# Side-chain substitutions in a minibinder against a CBU_0592 family protein

The target is a CBU_0592 family membrane protein from Pseudomonadota.

Target sequence: MDTFYGIERSTILDFAGLTGVVFYIGSYAGLQTGLLKGNGYAYTIFNLLAAGLVLLSLTNDFNLSSAIIQATWIGISIIGLTRVGYLNAVTRLNAEEAYLIKEKLPGMPKPMARKFFNAGVWLDAEIGTTVASEGSPVGALYFLSDGETSVTIGDEHIGTSKPATFIGEMTCFDAAPATATVTVSKPARFFRIGTESLNMLCRKDSDLKMLLENSLAADTRLKLVEANAQITGKTQAH

Starting binder sequence: SELEEELKELKEKLEKLEEKAYDIAVEVFRIQLFNPPDENDEIPLPIQKLMIESAMTQLEIRAVKRKIRKVKKEIEEEEQ

Co-folded model of the target and the binder:
């Protein structure tokens, strides 16, 4: 008997299978439009639902090859979700790392942040230490966590950098020459990540690359706004 | 008879669809074997397309199996 309380089981299973196809096509469209990431949480959930619905549709008209592929896909999806959930639950960031993420990389997942911080080092620098020399490669990205730096172009003092500022953000990916000399003016705490390590991380993880590039662009915008305000302030002072 | 010829054609179509489902499964498994999941790797678009084809093939198989049962029932009724 293929009926259940006036609803034909075959019709329900046809809807389940069709819905599964819609989820698979929707996942494909999401990948093509950039709305979904192929290793992302949402994409994995959509494919888990799709595989489950298609597998459900097999219960009446079993096909071994189709059942194996759907069950395998469900298994891989569950392993992937469990791994991501586990890593998010057990990954720890210390206070300095959390400060950098809060200030510059909000929304970065903890496992991704752990990889980022593992690729660099935390440093203390005394007054007079040169972080970047104008015209010389910086070779790294620095985050000023505490202290102060002085920025000089030629012999002219341009300003100071305060905590929660990147240094070398315009040149960190290609080791291009620094546009200014940056010298520690108060005992400072930095996070440093070298150009090679930075490029390797970005090649391996396009989501990390996008988050980092967005943060560096936002930092550049803030520095331009502050520079414009200083220029405007000088003009208005007269 | 006309019904028996239709049944034969439907069974041949079912066999081809099941063969297609098997070939898709082998191809997905082969790709996954040589490209195991990694946290930094995205699932290749070819696998997603194969999963769509697998799901659609399963819907076709269901439709053909229903038709085969219907034709078999009609043949039984004709033999009355």
């Amino acid at each position: 008997m293929d009926t259940f309380y006036g609803i034909e089981r075959s019709t329900i299973l046809d809807f389940a299978g069709l819905t599964g196809v819609v989820f698979y096509i929707g996942s494909y469209a999401g990948l093509q439009t950039g709305l979904l990431k192929g290793n992302g949480y949402a994409y994995t959930i959509f494919n888990l639902l799709a595989a489950g619905l298609v597998l459900l549709s097999l219960t009446n008209d079993f096909n071994l090859s189709s059942a194996i592929i759907q069950a395998t896909w469900i298994g891989i999806s569950i392993i992937g979700l469990t791994r991501v959930g586990y890593l998010n639950a057990v990954t720890r960031l210390n206070a300095e790392e959390a400060y950098l993420i809060k200030e510059k990389l909000p929304g970065m997942p903890k496992p991704m942040a752990r990889k980022f911080f593992n690729a660099g080092v935390w440093l203390d620098a005394e007054i007079g230490t040169t972080v970047a020399s104008e015209g010389s490669p910086v070779g790294a990205l620095y985050f000023l966590s505490d202290g102060e730096t002085s920025v000089t172009i030629g012999d002219e003092h341009i300003g100071t950098s305060k905590p929660a500022t990147f240094i070398g953000e315009m040149t960190c990916f290609d080791a291009a020459p620094a546009t200014a000399t940056v010298t520690v003016s108060k005992p400072a705490r930095f996070f440093r990540i070298g150009t090679e390590s930075l490029n390797m991380l970005c090649r391996k993880d396009s989501d990390l690359k996008m988050l980092l590039e967005n943060s560096l662009a936002a930092d550049t915008r803030l520095k331009l706004v502050e520079a414009n305000a200083q220029i405007t302030g000088k003009t208005q002072a007269h | 008879s006309e019904l028996e010829e239709e049944l034969k054609e439907l069974k041949e179509k079912l066999e081809k669809l099941e063969e297609k489902a098997y070939d898709i499964a082998v191809e997905v498994f082969r790709i996954q074997l040589f490209n195991p999941p990694d946290e930094n790797d995205e699932i290749p678009l070819p696998i997603q397309k194969l999963m769509i084809e697998s799901a659609m093939t399963q819907l076709e198989i269901r439709a053909v199996k229903r038709k085969i049962r219907k034709v078999k029932k009609e043949i039984e009724e004709e033999e009355q």

None of the binders described here has been made or assayed, so all structures and binding effects are predictions.

## The binder's loop and its flanking helices

The first candidate carries N40W, in the loop between the binder's two helices, and is predicted to bind neither more tightly nor more weakly than the starting sequence. N40 rests against target K204, whereas the tryptophan lies against target W73 and I76. Trading one contact site for another appears to bring no net benefit, and the starting design remains the parent sequence.

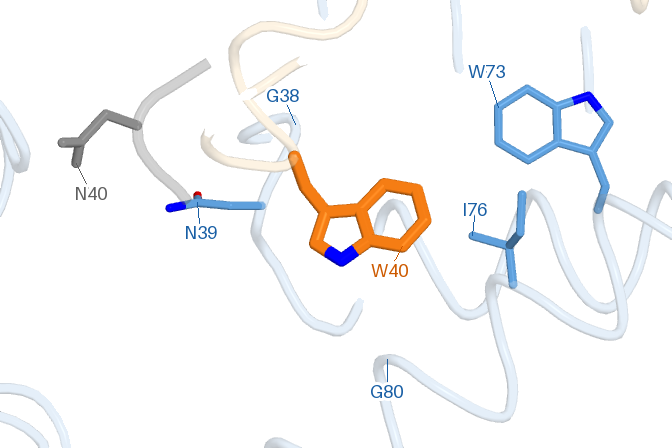
N40W near target W73 and I76, with the old binder laid onto the new pose; the old side chain is gray, the new one orange and the target's residues blue. These views use one predicted model apiece and draw its polar contacts as dashes; some don't hold up in repeat predictions, and the text doesn't count them.

With A25M, the binder is predicted to hold the target more firmly. Alanine at this position in the first helix touches only target S65, while methionine also reaches I68. The longer nonpolar side chain probably buries more hydrophobic surface, outweighing the loss of a salt bridge between binder E39 and target K115. A25M enters the parent sequence.

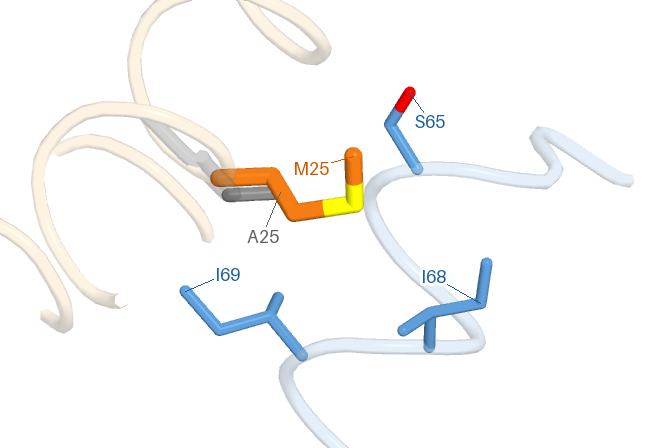
A25M beside target S65, I68 and I69.

For the P44L candidate, binding is expected to be stronger than that of the parent sequence. The proline, early in the second helix, has no stable partner on the target, but leucine settles against target G38 and Y43. Binder I43 loses its contact with Y43, and binder D41 gains a hydrogen bond to the G38 backbone. Both the new packing and a backbone freed from the proline ring may contribute, and P44L is retained.

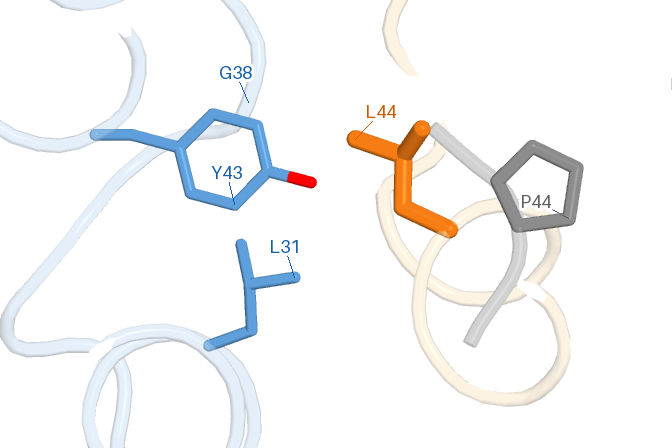
P44L with target L31, G38 and Y43.

Once V28I is introduced into the first helix, predicted affinity stays about the same. Both side chains lie against target I69, which binder M25 now touches too. The extra methyl group seems to add little at a site already covered, so valine stays.

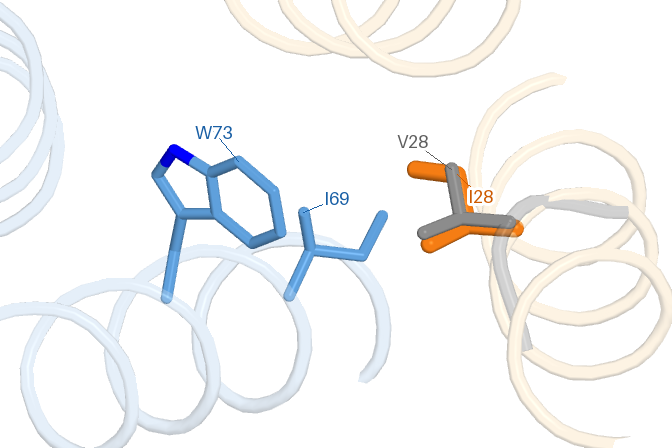
V28I next to target I69 and W73.

With E39T in the loop, the modelled binder holds the target about as firmly as before. In the parent sequence, the glutamate only grazes target N39 and K204, and threonine makes no lasting contact. The charge appears dispensable, and the substitution is not kept.

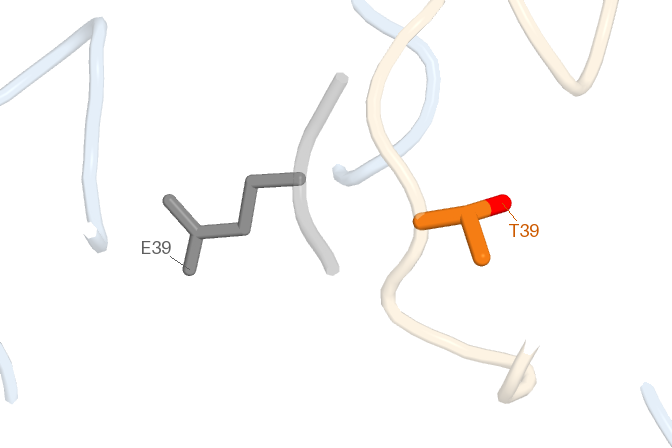
E39T with the old binder laid onto the new pose and no target residue near enough to draw.

## The second helix and its surroundings

For the candidate combining L44Y, K49L, I52G and A55V, we would expect far weaker binding than for the parent sequence. Before substitution, binder L44 contacts target G38 and Y43, and binder K49 brushes Y28. Binder I52 sits against target Y24, I25 and Y28, and binder A55 against V21, Y24 and V54. No reliable pose emerges for the candidate, so its contacts are unknown. Glycine could leave a cavity, and tyrosine or valine could crowd the surface, but no single substitution can be blamed. All four are discarded.

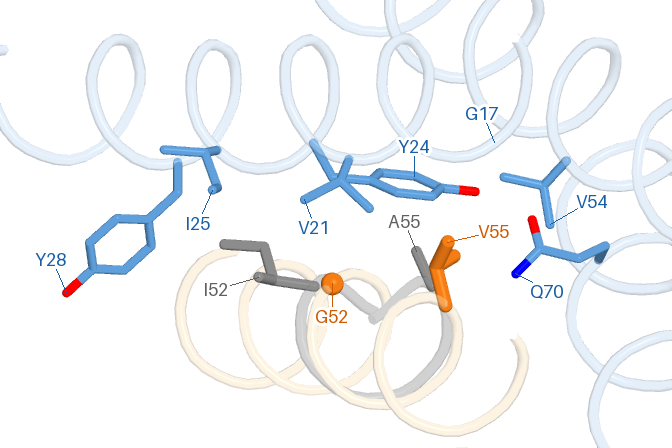
A55V and I52G with target V21, Y24, I25, Y28 and V54.

Once S54A is introduced, the binder is predicted to be neither tighter nor weaker. The serine's hydrogen bond to target Q70 gives way to nonpolar contact with I69. Binder I24 and M25 also gain contact with I69, and binder Q58 packs against target S66, while binder V28 and L59 lose target I69 and L18, respectively. These shifts may cancel, and the parent sequence is unchanged.

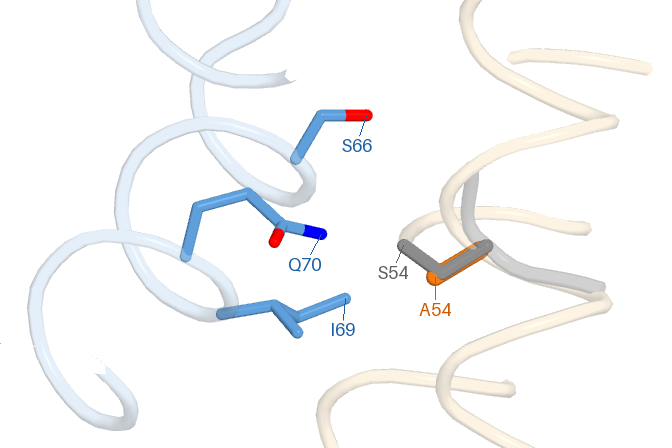
S54A among target S66, I69 and Q70.

With K65M, the predicted hold on the target is just as firm. Lysine lies along target D61 and donates a hydrogen bond to the backbone of target F62. Methionine preserves only the packing, which suggests that the hydrogen bond is worth little. The substitution is set aside.

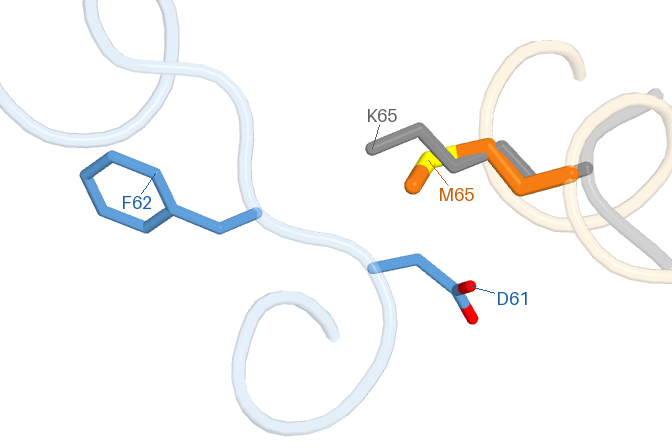
K65M beside target D61 and F62.

For E39D, back in the loop, binding is expected to be on par with the parent sequence. Aspartate keeps the charge on a shorter side chain and loses the faint contacts with target N39 and K204. As with threonine, their loss seems immaterial, and E39D is not adopted.

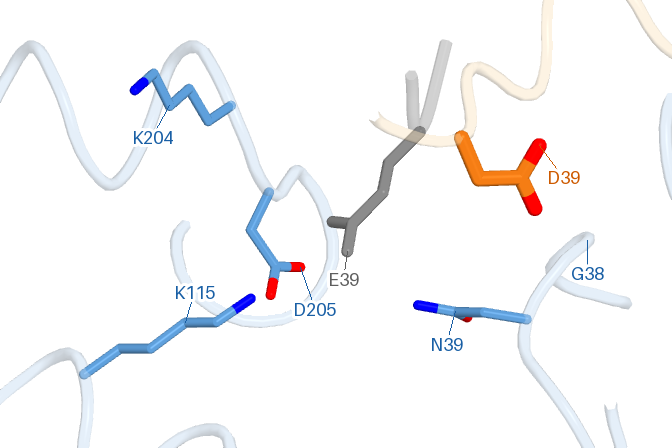
E39D with target G38, N39, K115, K204 and D205.

Once E18S and L59F are introduced together, predicted binding becomes much weaker. Binder position 18, in the first helix, only skims target N63 with either residue. Binder L59 fits against target G17 and L18, but phenylalanine retains only L18, and binder Q58 and R62 lose their packing against target V54 and S57, respectively. The rigid ring may fit poorly over the glycine and disturb its neighbours, although L59F is not examined alone. The pair is rejected.

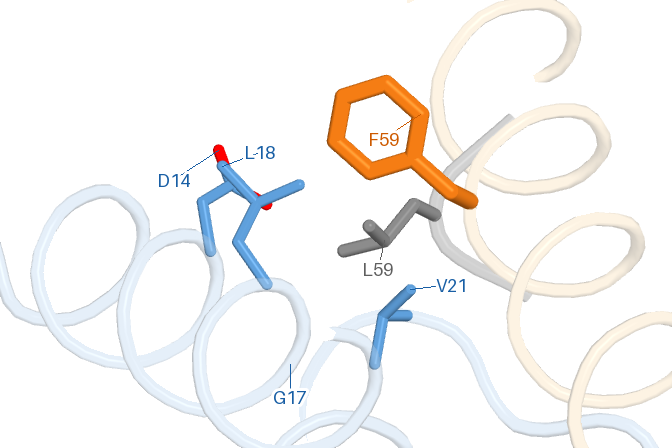
L59F near target D14, G17, L18 and V21.

## The surface around target I69 and W73

With M51L in the second helix, the binder is computed to hold the target about as firmly as the parent sequence does. Methionine spans target Y24, I69 and W73, and the shorter leucine keeps the two aromatic partners. Binder M25 meanwhile replaces V28 against I69. Either aliphatic side chain seems adequate against these rings, and methionine remains.

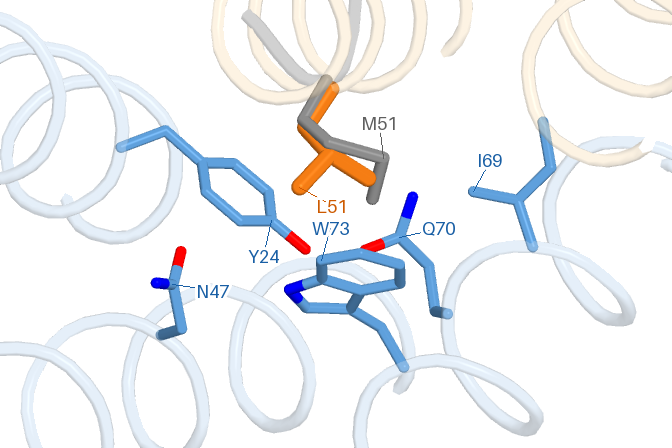
M51L among target Y24, I69 and W73.

For the candidate with Q32L and E39M, binding is expected to be stronger than that of the parent sequence. Binder Q32, in the first helix, lightly touches target W73 and I76, and leucine keeps a light contact with I76. In the loop, methionine exchanges the glutamate's marginal contacts for packing against W73, which binder L44 now also reaches. Nonpolar side chains plausibly suit this hydrophobic patch, consistent with the lack of benefit from threonine or aspartate at position 39. The two contributions cannot be separated, and both substitutions are carried forward.

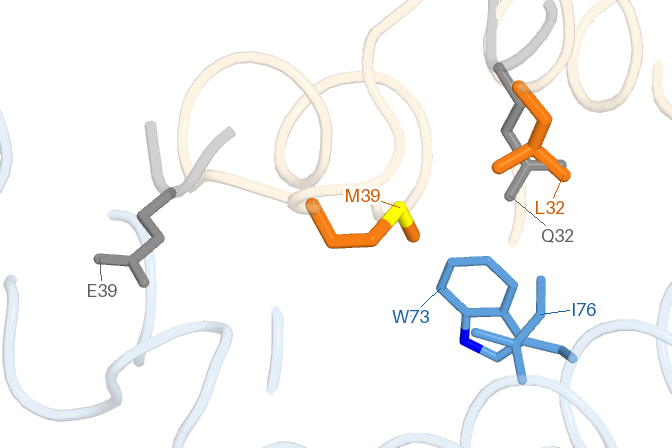
E39M and Q32L near target W73 and I76, with the old binder laid onto the new pose.

Once F29T and S54L are introduced, the binder becomes weaker in the prediction. F29, in the first helix, covers target I68 and T72, whereas threonine barely reaches I69. Leucine at binder position 54 keeps contact with target I69 and adds S66, but cannot hydrogen-bond to Q70. Binder Q58 also loses its hydrogen bond to S66 and its contact with target V54. Since S54A gives up the Q70 bond without predicted cost, the missing ring or crowding by leucine is the likelier cause. Neither substitution is kept.

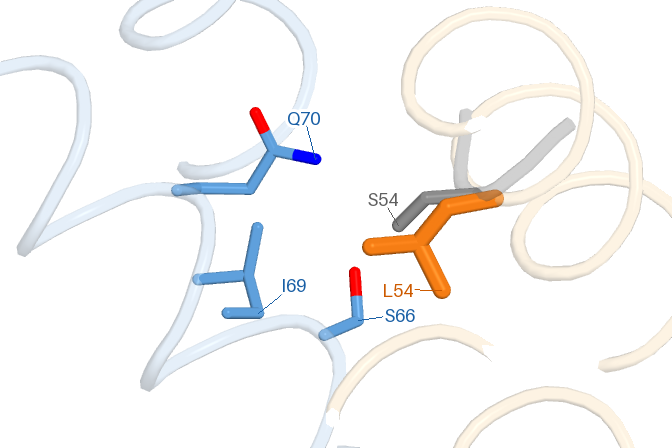
S54L beside target S66, I69 and Q70.

## Along the second helix toward target D61

With S54A, A55G, K65G and K73A, the binder is predicted to grip the target more firmly. Binder A54 keeps the contact with target I69 but loses the bond to Q70, and binder I24 gains contact with I69. Binder A55 packs against target V21, Y24 and V54, while glycine only brushes V21 and V54. Binder G65 loses the hydrogen bond to target F62 and scarcely meets D61, and binder position 73 has no persistent contact in either form.

These changes are mostly losses and do not explain the improvement. Smaller side chains might let the helix seat more comfortably, but S54A alone is neutral in an earlier parent sequence, and the credit belongs to the group. All four are retained.

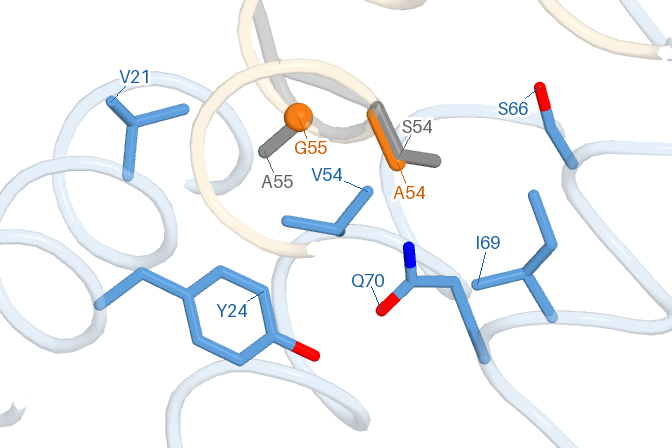
A55G and S54A with target V21, Y24, V54, I69 and Q70.

For the candidate carrying I47V, K49D, M51W and R62S, we would expect weaker binding than for the parent sequence. The first three positions keep their target partners: W73 for V47, a glancing Y28 for D49, and Y24, I69 and W73 for W51. Binder R62, however, forms salt bridges with target D14 and D61, hydrogen-bonds to the backbones of S10 and S57, and lies against L13, S57 and D61. Serine retains only packing against D61. Loss of this network is the most plausible cause, though it is not isolated, and a new contact between binder Q58 and target S66 apparently does not compensate. The set is dropped.

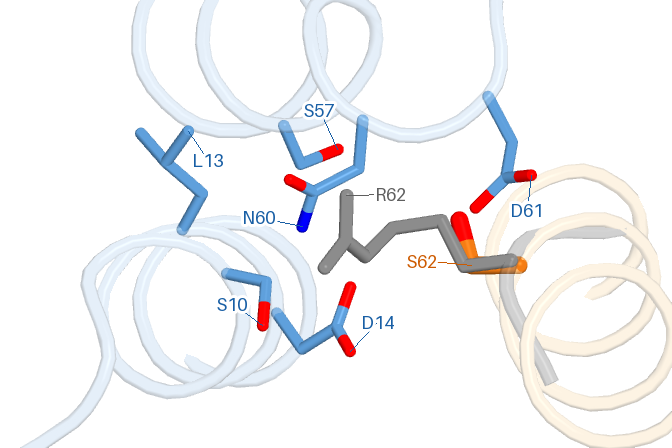
R62S among target S10, L13, D14, S57 and D61.

## The margins of the interface

Once P37L is introduced into the loop, modelled binding is neither tighter nor weaker. Proline makes no sustained contact, and leucine just reaches target I76, probably burying too little surface to matter. Proline stays.

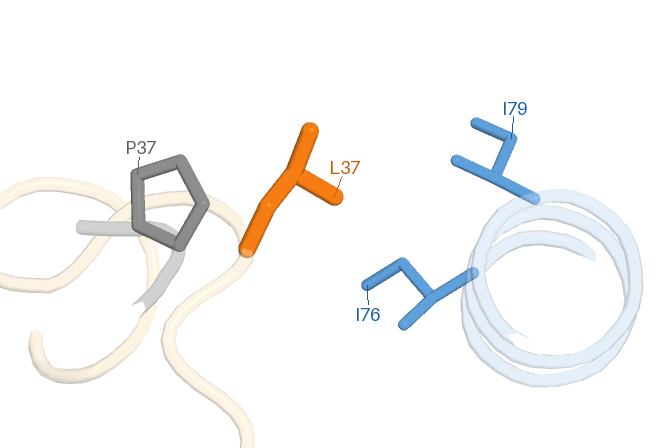
P37L near target I76 and I79.

With R66K in the second helix, the binder is expected to hold the target just as firmly. Both residues form a salt bridge with target D14, suggesting that positive charge matters more here than the group that carries it. The parent sequence keeps arginine.

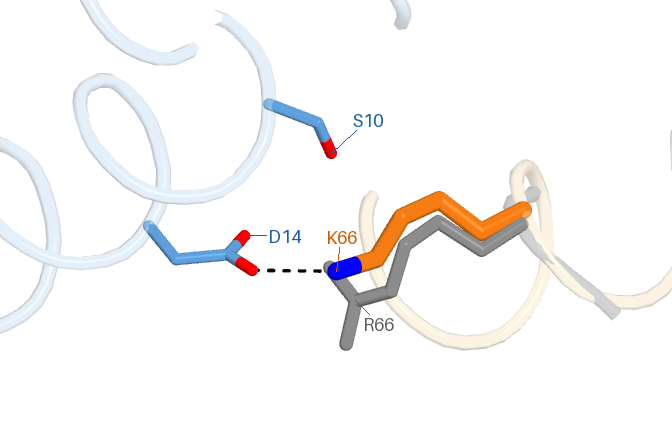
R66K with target S10 and D14.

For V28I, now made in the updated parent sequence, predicted binding is again about level. Valine no longer has a consistent contact, and isoleucine restores one with target I69. Other binder residues already cover I69, which may explain the lack of benefit, and the substitution is not retained.

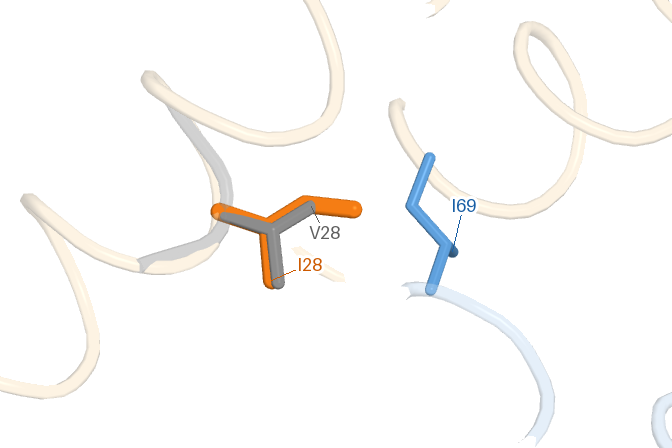
V28I beside target I69.

## The interface as a whole

The best design carries A25M, Q32L, E39M, P44L, S54A, A55G, K65G and K73A. Its interface is modelled with confidence, and it is predicted to bind far more strongly than the starting design.

Final binder sequence: SELEEELKELKEKLEKLEEKAYDIMVEVFRILLFNPPDMNDEILLPIQKLMIEAGMTQLEIRAVGRKIRKVKAEIEEEEQ

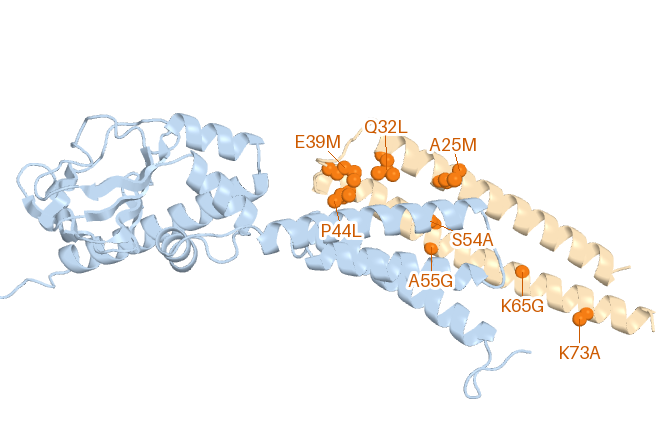
The whole final complex, with the target pale blue, the binder pale orange and side chains that differ from the start shown as orange spheres.

The predictions favor a broad nonpolar face on the binder. From the first helix, I24, M25, F29 and L32 cover the target surface formed by S65, I68, I69, T72 and I76. From the second, L44, I47 and M51 meet target W73, while L45, I52, M56 and L59 follow the target helix from Q32 back to G17. Methionine at 25 and leucine at 44 are the individually supported gains. L32 and M39 are favored as a pair, although M39 has no steady contact in the final model.

The favored designs also preserve specific polar contacts. Binder Q48 hydrogen-bonds to target Y43, N47 and the Y24 backbone, binder Q58 to target S66 and the D61 backbone, and binder D41 to the backbone of target G38. Binder R62, R66 and R69 pair with the acidic target residues D14 and D61. Arginine appears worth keeping at 62, whereas lysine serves equally at 66.

Small residues at binder positions 54, 55, 65 and 73 are favored in combination. The predictions argue against stripping down F29, I52 or R62 and against adding bulk at 54, 55 or 59, with the caveat that each of these changes is seen only alongside other substitutions.